Antibody Fv design against a Spirochaetota Smr domain-containing protein

The starting design is an antibody Fv that sits across a largely helical face of an Smr domain-containing protein from a Spirochaetota bacterium. All structures and binding outcomes described here are computed predictions, not measurements.

Target sequence: MIKGNTDNSDEYIIIELSDTIDLHCFHPKDIKGILDEFLDNALTKRYKKVEIIHGKGKSVNKSIVHNYLKQDPRIINFFDKPGNWGTTVVILKNGE

Starting design: VH: EVQLVESGGGLVQPGGSLRLSCAASGFVFSFARIHWVRQAPGKGLEWVGWINVDEGETDYADSVKGRFTISADTSKNTAYLQMNSLRAEDTAVYYCARLTARKSYWGQGTLVTVSS VL: DIQMTQSPSSLSASVGDRVTITCRASQDIDFLLAWYQQKPGKAPKLLIYSADILESGVPSRFSGSGSGTDFTLTISSLQPEDFATYYCQQFLNPPRTFGQGTKVEIK

A model of the two together, with the target as the first chain:
């Protein structure tokens, strides 16, 4: 988190609040429940963007995550994080 | 199977204290947010407060703020509601619950009666 | 705090009737509203989440609509097991307040 209130600066640094969860250590059966709690918390805290680490190579967790996100009205969009980290970026509908 | 079981309700005098327990199973407790909701006899549901077990963050309704404290013990998969300075209007069935915008799991409730 | 106002507070209806219950939020809550059914002596049961999505196992005669501040729960053809009290709850901000409830009774 970077604050940016300024002492004579002509610009602010815009800080977008976000969070990250790492799911690759959890059983597939628990993923939906954990995601539901994580996304509920993110909306409560007014995050516009979150990241979900699910792992690249054994992508049962990725499939579960993406299927969940496709059906969740709290989500505007989601996409793979650039690079090769097994991470999905999620853009949230936060009511503002 | 998700289960939540409240205990610790009973009769207490005004000004007294009581601690309720919410034993949880069937889900990853350490990432859950546990809610307390109460219902006075013949009345509607009133949200009391919550704890985000992961972060320890709590929040409370104004009617109980400063008198009630919610805590959790991850080693026991249990949340607690510590109620102090109890008043007659705190008489209710107290539920613990796991509530999100998509899922709802409730305990059976435990009755707290605040009376002389 | 966001106040949730339900209307009516109670109603009497016959099996087969169409029943409509409204919930109004004191500020814009987008789609962040749930509907619950509660029978005497039991914990509430989730019916509708995100204003209009049926929870798994809930009969299709239940439906939700609305966004922003005005929301409606509809039971298209009332059945004997639907006589209960219904609550809305907003999910935008803590305290996550409930409406005062609507009791649906047998005429």
């Amino acid at each position: 988190m970077i604050k940016g209130n300024t002492d004579n600066s002509d610009e602010y640094i815009i800080i977008e609040l976000s969070d990250t969860i790492d799911l690759h250590c959890f059983h597939p059966k628990d993923i939906k429940g954990i995601l539901d709690e994580f996304l509920d918390n993110a909306l409560t805290k007014r995050y516009k963007k979150v990241e979900i680490i699910h792992g690249k190579g054994k992508s049962v967790n990725k499939s579960i995550v993406h299927n969940y996100l496709k059906q969740d009205p709290r989500i505007i969009n989601f996409f793979d994080k650039p690079g090769n980290w097994g991470t999905t970026v999620v853009i949230l509908k936060n009511g503002e | 199977e998700v289960q939540l079981v409240e205990s610790g309700g009973g009769l207490v005098q005004p000004g007294g204290s009581l601690r309720l327990s919410c034993a949880a199973s069937g889900f990853v407790f350490s990432f859950a947010r546990i809610h307390w909701v109460r219902q006075a006899p013949g009345k509607g549901l009133e949200w009391v407060g919550w704890i985000n077990v992961d972060e320890g963050e709590t929040d409370y309704a104004d009617s109980v703020k400063g008198r009630f404290t919610i805590s959790a013990d991850t080693s026991k998969n249990t949340a607690y509601l510590q109620m102090n300075s109890l008043r007659a209007e705190d008489t209710a069935v107290y539920y613990c619950a796991r509530l999100t915008a998509r899922k709802s799991y409730w305990g059976q409730g435990t009755l707290v009666t605040v009376s002389s | 705090d966001i106040q949730m106002t339900q209307s009516p507070s109670s109603l009497s209806a016959s099996v087969g009737d169409r029943v409509t219950i409204t919930c109004r939020a004191s500020q814009d809550i987008d789609f962040l509203l749930a509907w619950y059914q509660q029978k005497p002596g039991k914990a509430p049961k989730l019916l509708i989440y995100s204003a209009d999505i049926l929870e798994s196992g809930v009969p299709s005669r239940f439906s939700g609509s609305g966004s922003g501040t005005d929301f409606t729960l509809t039971i298209s053809s009332l059945q004997p097991e639907d006589f209960a009290t219904y609550y809305c709850q907003q999910f935008l901000n803590p305290p996550r307040t409930f409406g005062q409830g609507t009791k649906v009774e047998i005429k």

Numbering is sequential along each chain. At the center is an acidic target helix, where heavy T100 hydrogen bonds to D36, heavy R98 forms a salt bridge with E37, and light R96 forms one with D40. On one flank, heavy V28 and F31 lie against the patch around target I34. On another, heavy R102 and light F31 and I53 meet the target's D72 to R74 loop.

The first candidate combines heavy E55D, light F91G and light R96P, and predicted binding is greatly reduced. No reliable complex emerges. Heavy E55 pairs with target K45, light F91 grazes target D40, and light R96 bonds to target D40 and T44. Trading that arginine for proline is a plausible cause, but the replacements cannot be judged separately.

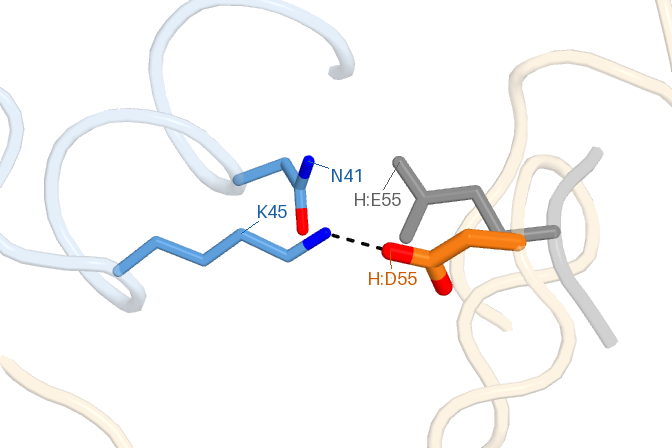
Heavy E55D is shown near target N41 and K45, with the old side chain gray, the new one orange and target residues blue. Each close-up shows one of several predicted models, with close polar atoms joined by dashes; only those that persist from model to model count as bonds in the text.

Heavy R98Y, light F31L and light R96Q together score far below the starting design. The model cannot place this Fv with confidence. The replacements remove the charges that pair with target E37 and D40, along with the ring lying against target P73, R74 and K93, and any of these losses could contribute.

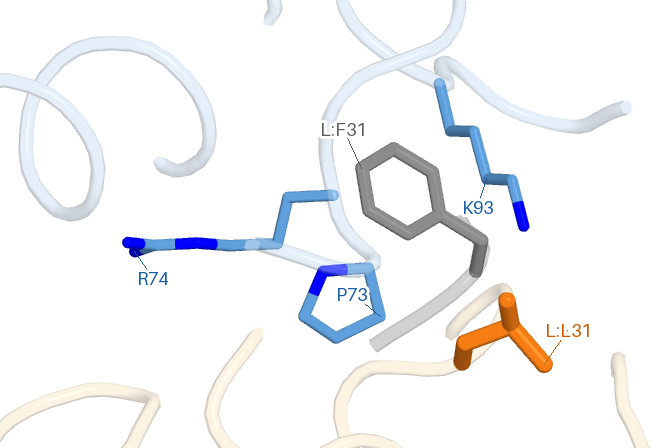
Light F31L is shown with target P73, R74 and K93.

With light D30T and light F31I, predicted binding is essentially unchanged. The threonine gives up the salt bridge to target K93 and only brushes E96, while the isoleucine keeps just a faint contact with target P73. The original contacts therefore seem dispensable, but the starting design stays in place.

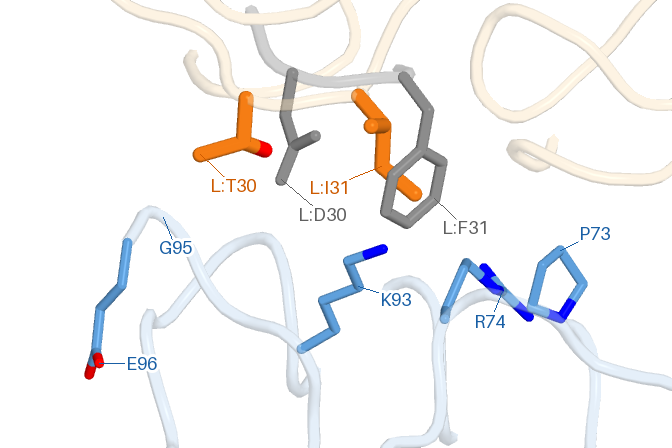
Light F31I and D30T appear beside target P73, R74, K93, G95 and E96.

Heavy T100D is computed to be strongly unfavorable. The threonine hydrogen bonds to target D36 and rests against D36 and D40. An aspartate would put negative charge among these carboxylates, and repulsion probably explains why no dependable pose is found.

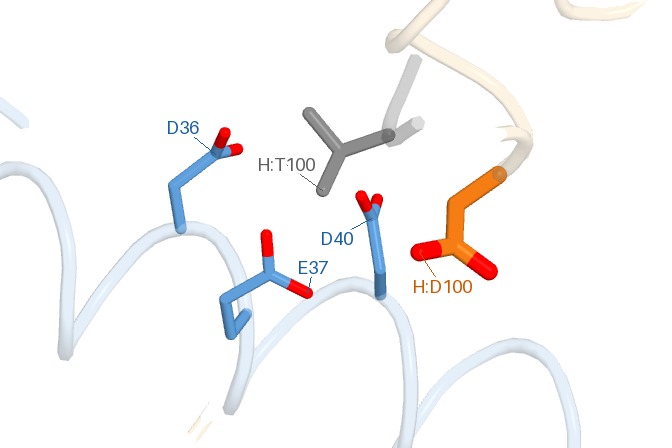
Heavy T100D is shown with target D36, E37 and D40.

Light I53H comes out ahead in the prediction and is carried forward. Both side chains lie against target P73, and elsewhere light F31 loses its packing with target P73 and R74. A flat imidazole may suit the proline ring better than a branched chain does, but the contacts alone do not explain the gain.

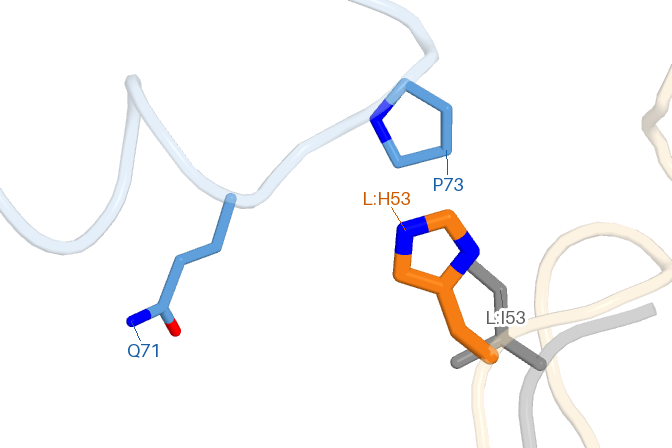
Light I53H appears next to target Q71 and P73.

Heavy R102L improves predicted binding over the best design so far and is kept. The arginine lies along target Y68 and D72 and forms a salt bridge with D72. Leucine settles against target P73 and R74 instead, and light F31 regains its contact with R74. This suggests that nonpolar packing serves this loop better than a charge pair made by a long, flexible side chain.

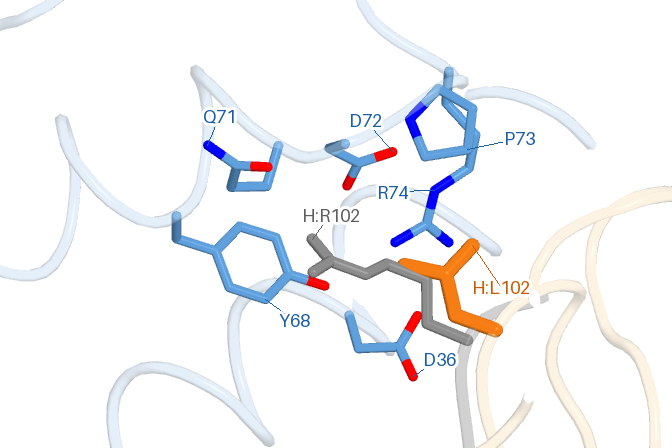
Heavy R102L is shown among target Y68, D72, P73 and R74.

The pair heavy R33N and heavy K103S is predicted to be advantageous, and both join the design. The asparagine preserves the arginine's backbone hydrogen bond with target E37 and its hydrogen bond to N41. The serine hydrogen bonds to target D36, which the lysine hardly reaches. Elsewhere, light L92 gains packing against target R46, while heavy V28, W50 and N52 lose contacts with target F26, T44 and N41, respectively. Short polar side chains may fit this helix better, though neither replacement can be credited alone.

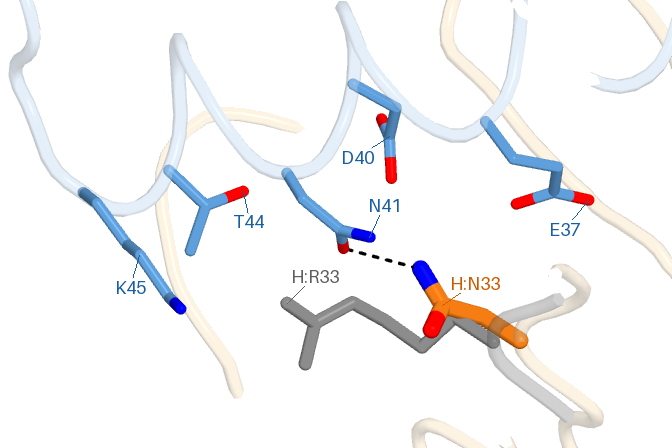
Heavy R33N is drawn with target E37, D40, N41, T44 and K45.

Light L92V scores about level with the best design so far and is not adopted. Leucine leans on target R46, whereas the shorter valine only skims T44 and R46. That packing appears to contribute little.

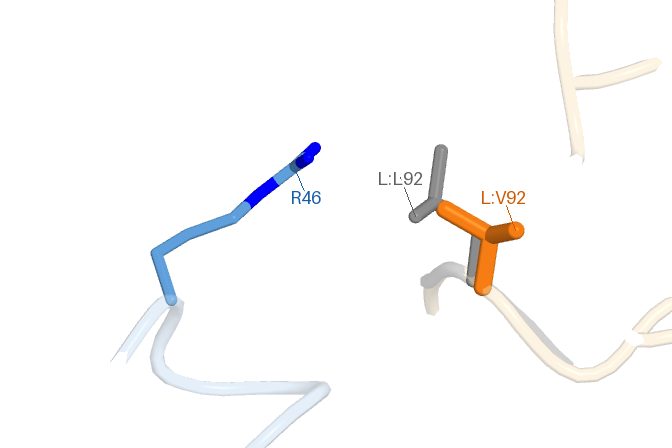
Light L92V is shown beside target R46.

Heavy S103R comes out behind in the prediction. The serine's hydrogen bond to target D36 gives way to glancing contacts with target K32, G33, D36 and Y68. Heavy N33 gains a hydrogen bond to target E37, but heavy R98 and light L92 lose their packing against target E37 and R46. A positive charge near D36 seems a poor substitute for a well-placed hydroxyl.

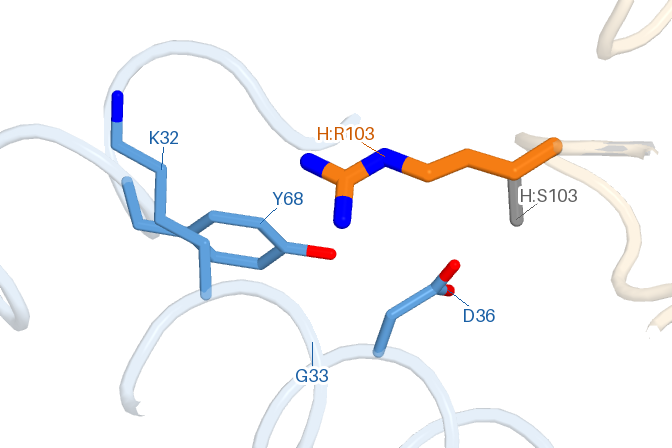
Heavy S103R appears with target K32, G33, D36 and Y68.

A candidate carrying heavy R98I, heavy L102I and light F91M is predicted to be severely damaged in binding. It has no trustworthy pose. Isoleucine cannot reproduce the salt bridge from heavy R98 to target E37, which is a likely cause. Altered packing against target P73 and R74 at heavy 102, or the change at light 91 near target D40, may also matter.

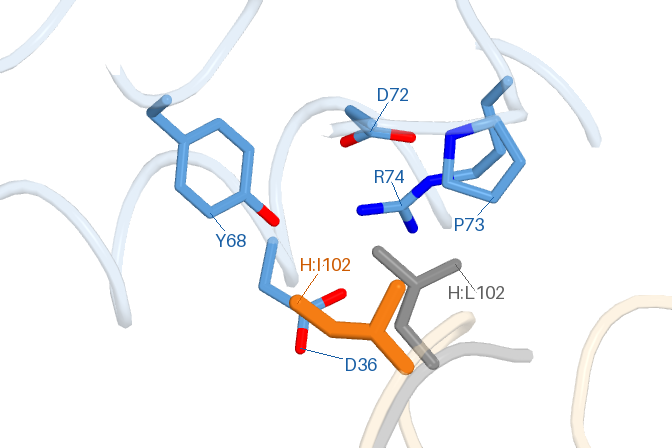
Heavy L102I is laid onto the earlier design's pose near target Y68, D72, P73 and R74.

Light D30S, L92R and P94L together are computed to be favorable, and all are carried forward. Light R92 keeps the packing against target R46, adds a backbone hydrogen bond with it, and hydrogen bonds to target N94 and the backbone of target L43, although it brings positive charge close to R46. Light L94 rests against target T44, which the proline scarcely meets. Light S30 exchanges packing with target G95 for a faint contact with E96. Meanwhile, heavy N33 gains a hydrogen bond to target E37 as heavy R98 loses its packing there. The added contacts at the end of the helix plausibly drive the gain, but no replacement is isolated.

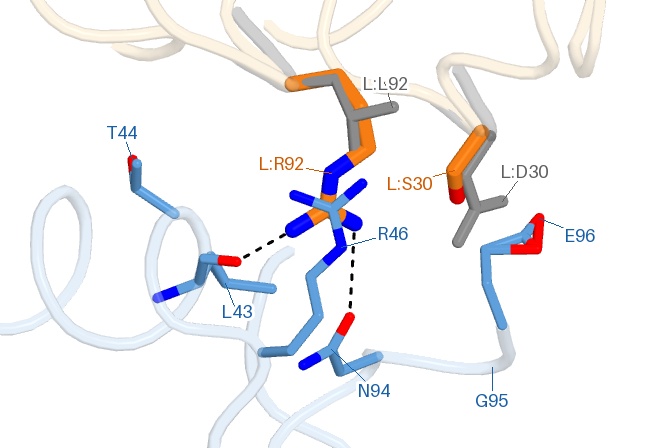
Light L92R and D30S are shown with target L43, T44, R46, N94, G95 and E96.

Heavy V28T sharply reduces predicted binding. Valine sits against target D30 and I34, and with threonine the model finds no convincing complex. The side chains are nearly the same shape, so the likely problem is a hydroxyl where the target's I34 patch favors a methyl group.

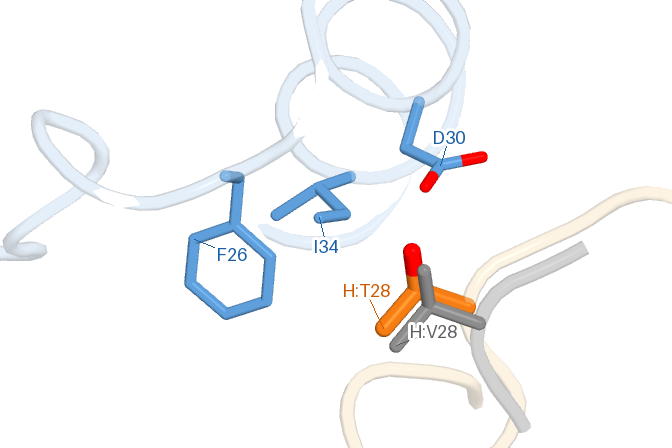
Heavy V28T is overlaid on the earlier design's pose with target F26, D30 and I34.

The combination of heavy E57W, light R92L and light R96S falls far behind in the prediction. Its placement on the target is uncertain. It strips away the side-chain hydrogen bonds of light R92 and the bonds from light R96 to target D40 and T44. It also puts a bulky ring where heavy E57 only grazes target K45, so the cause may be shared.

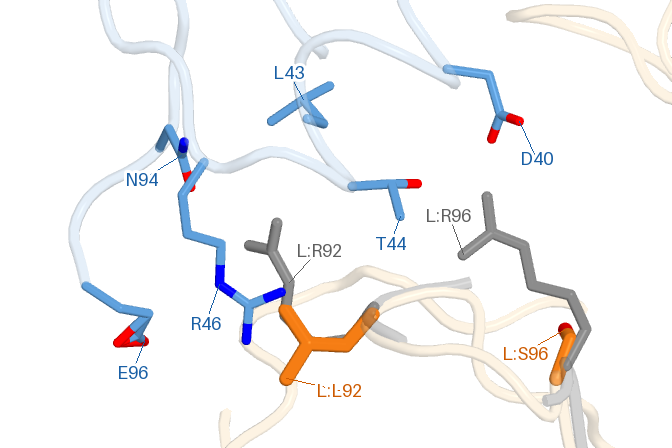
Light R92L and R96S are laid onto the earlier design's pose near target D40, L43, T44, R46 and N94.

Light L94Y is predicted to be tolerated, with no clear gain, so leucine stays. Tyrosine lies against target T44 as leucine does, suggesting that either an aliphatic or an aromatic side chain can cover this spot.

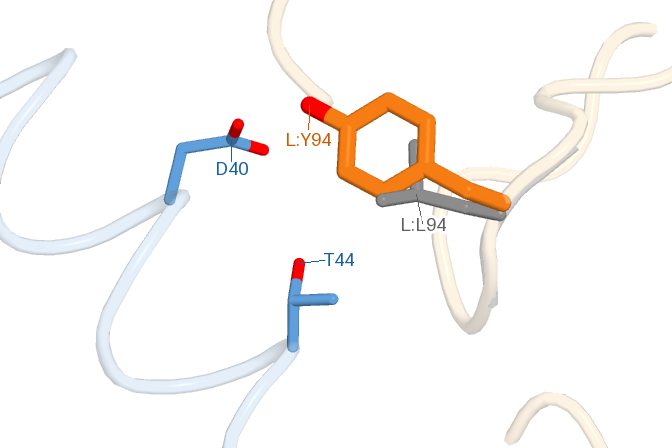
Light L94Y appears with target D40 and T44.

Heavy S103P with light S30A scores far below the best design so far. Proline loses the hydrogen bond to target D36, while alanine picks up packing with target G95. Light Y49 takes over from light F31 against target P73, and light L94 loses its packing with target T44. Proline may reshape heavy CDR3 as well as removing the hydroxyl, though a role for the alanine cannot be excluded.

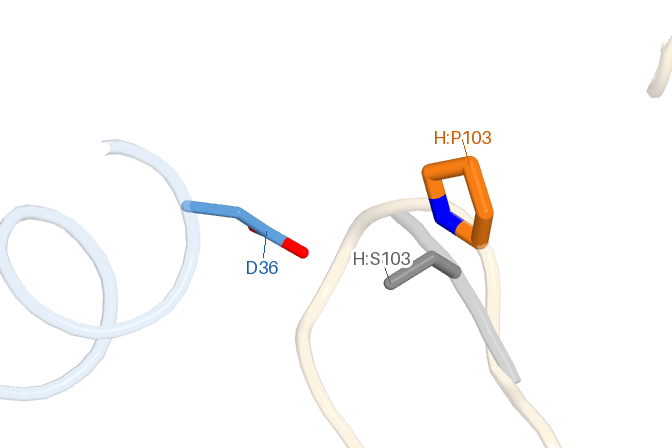
Heavy S103P is shown next to target D36.

Heavy L102M leaves predicted binding about the same, and leucine is retained. Methionine keeps the contacts with target P73 and R74 and extends to D72. Either nonpolar side chain seems adequate, with no evident benefit from the longer reach.

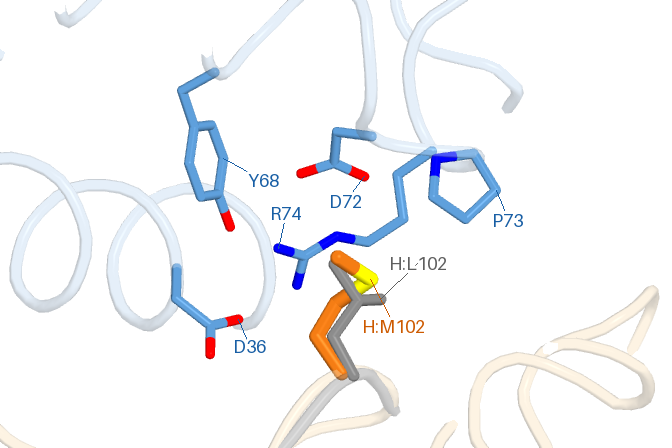
Heavy L102M is drawn with target D36, Y68, D72, P73 and R74.

Heavy R98E and light D28Q together are computed to be highly unfavorable. No credible pose results. The glutamine would relieve a like-charge approach to target E96, but the glutamate turns the salt bridge with target E37 into a probable repulsion. That reversal is the likelier cause, although it is not tested alone.

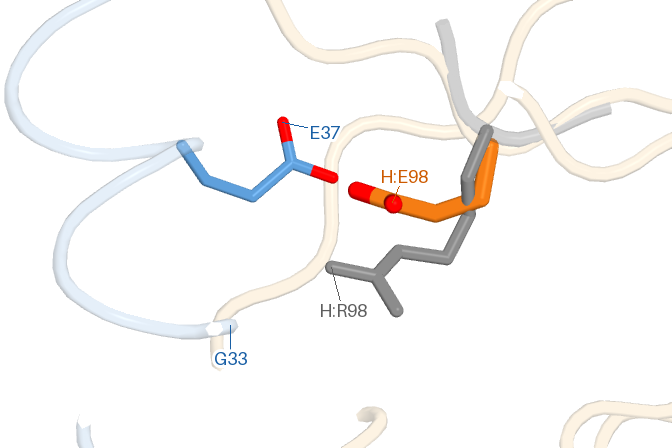
Heavy R98E is placed on the earlier design's pose beside target G33 and E37.

Heavy N33Y is predicted to be very damaging. The asparagine fits against target E37 and hydrogen bonds to E37 and N41, and with tyrosine the complex cannot be modelled reliably. Since arginine also bonds here in the starting design, the rigid, broad ring is a more likely problem than length alone.

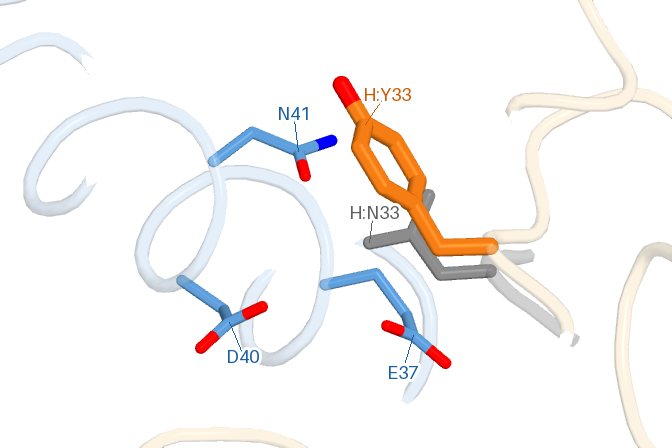
Heavy N33Y is overlaid on the earlier design's pose with target E37, D40 and N41.

The best design overall carries heavy R33N, R102L and K103S with light D30S, I53H, L92R and P94L. Its predicted binding is far better than that of the starting design, and its interface is modelled with confidence.

Final design: VH: EVQLVESGGGLVQPGGSLRLSCAASGFVFSFANIHWVRQAPGKGLEWVGWINVDEGETDYADSVKGRFTISADTSKNTAYLQMNSLRAEDTAVYYCARLTALSSYWGQGTLVTVSS VL: DIQMTQSPSSLSASVGDRVTITCRASQDISFLLAWYQQKPGKAPKLLIYSADHLESGVPSRFSGSGSGTDFTLTISSLQPEDFATYYCQQFRNLPRTFGQGTKVEIK

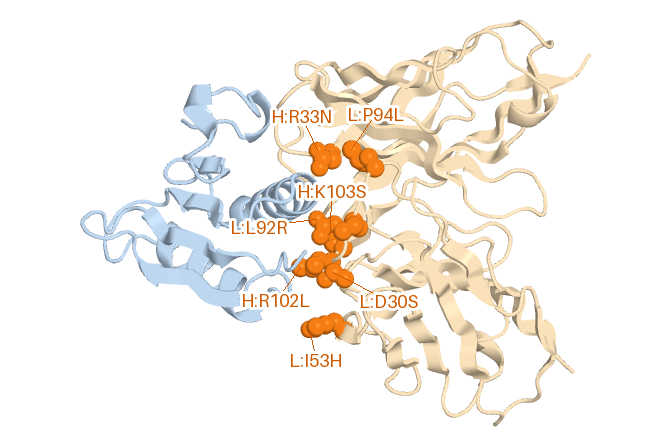
The whole final complex is shown with the target pale blue, the binder pale orange and side chains that differ from the start as orange spheres.

Against this target, the predictions favor a binder that matches the acidic helix closely: arginines at heavy 98 and light 96 for target E37 and D40, small hydroxyl side chains at heavy 100 and 103 for target D36, and asparagine at heavy 33 for target E37 and N41. Every candidate that loses either arginine fares far worse in the prediction, though each also carries other replacements.

On the flanks, the predictions favor valine at heavy 28 against target I34, leucine or methionine at heavy 102 against target P73 and R74, and histidine at light 53 against target P73. At the end of the helix, they favor a combination that includes a hydrogen-bonding arginine at light 92 and leucine or tyrosine at light 94 over target T44. Light 30 and 31 appear more forgiving. The choices to avoid are negative charge facing the acidic helix, a polar group at heavy 28, a bulky ring at heavy 33, and arginine or probably proline at heavy 103.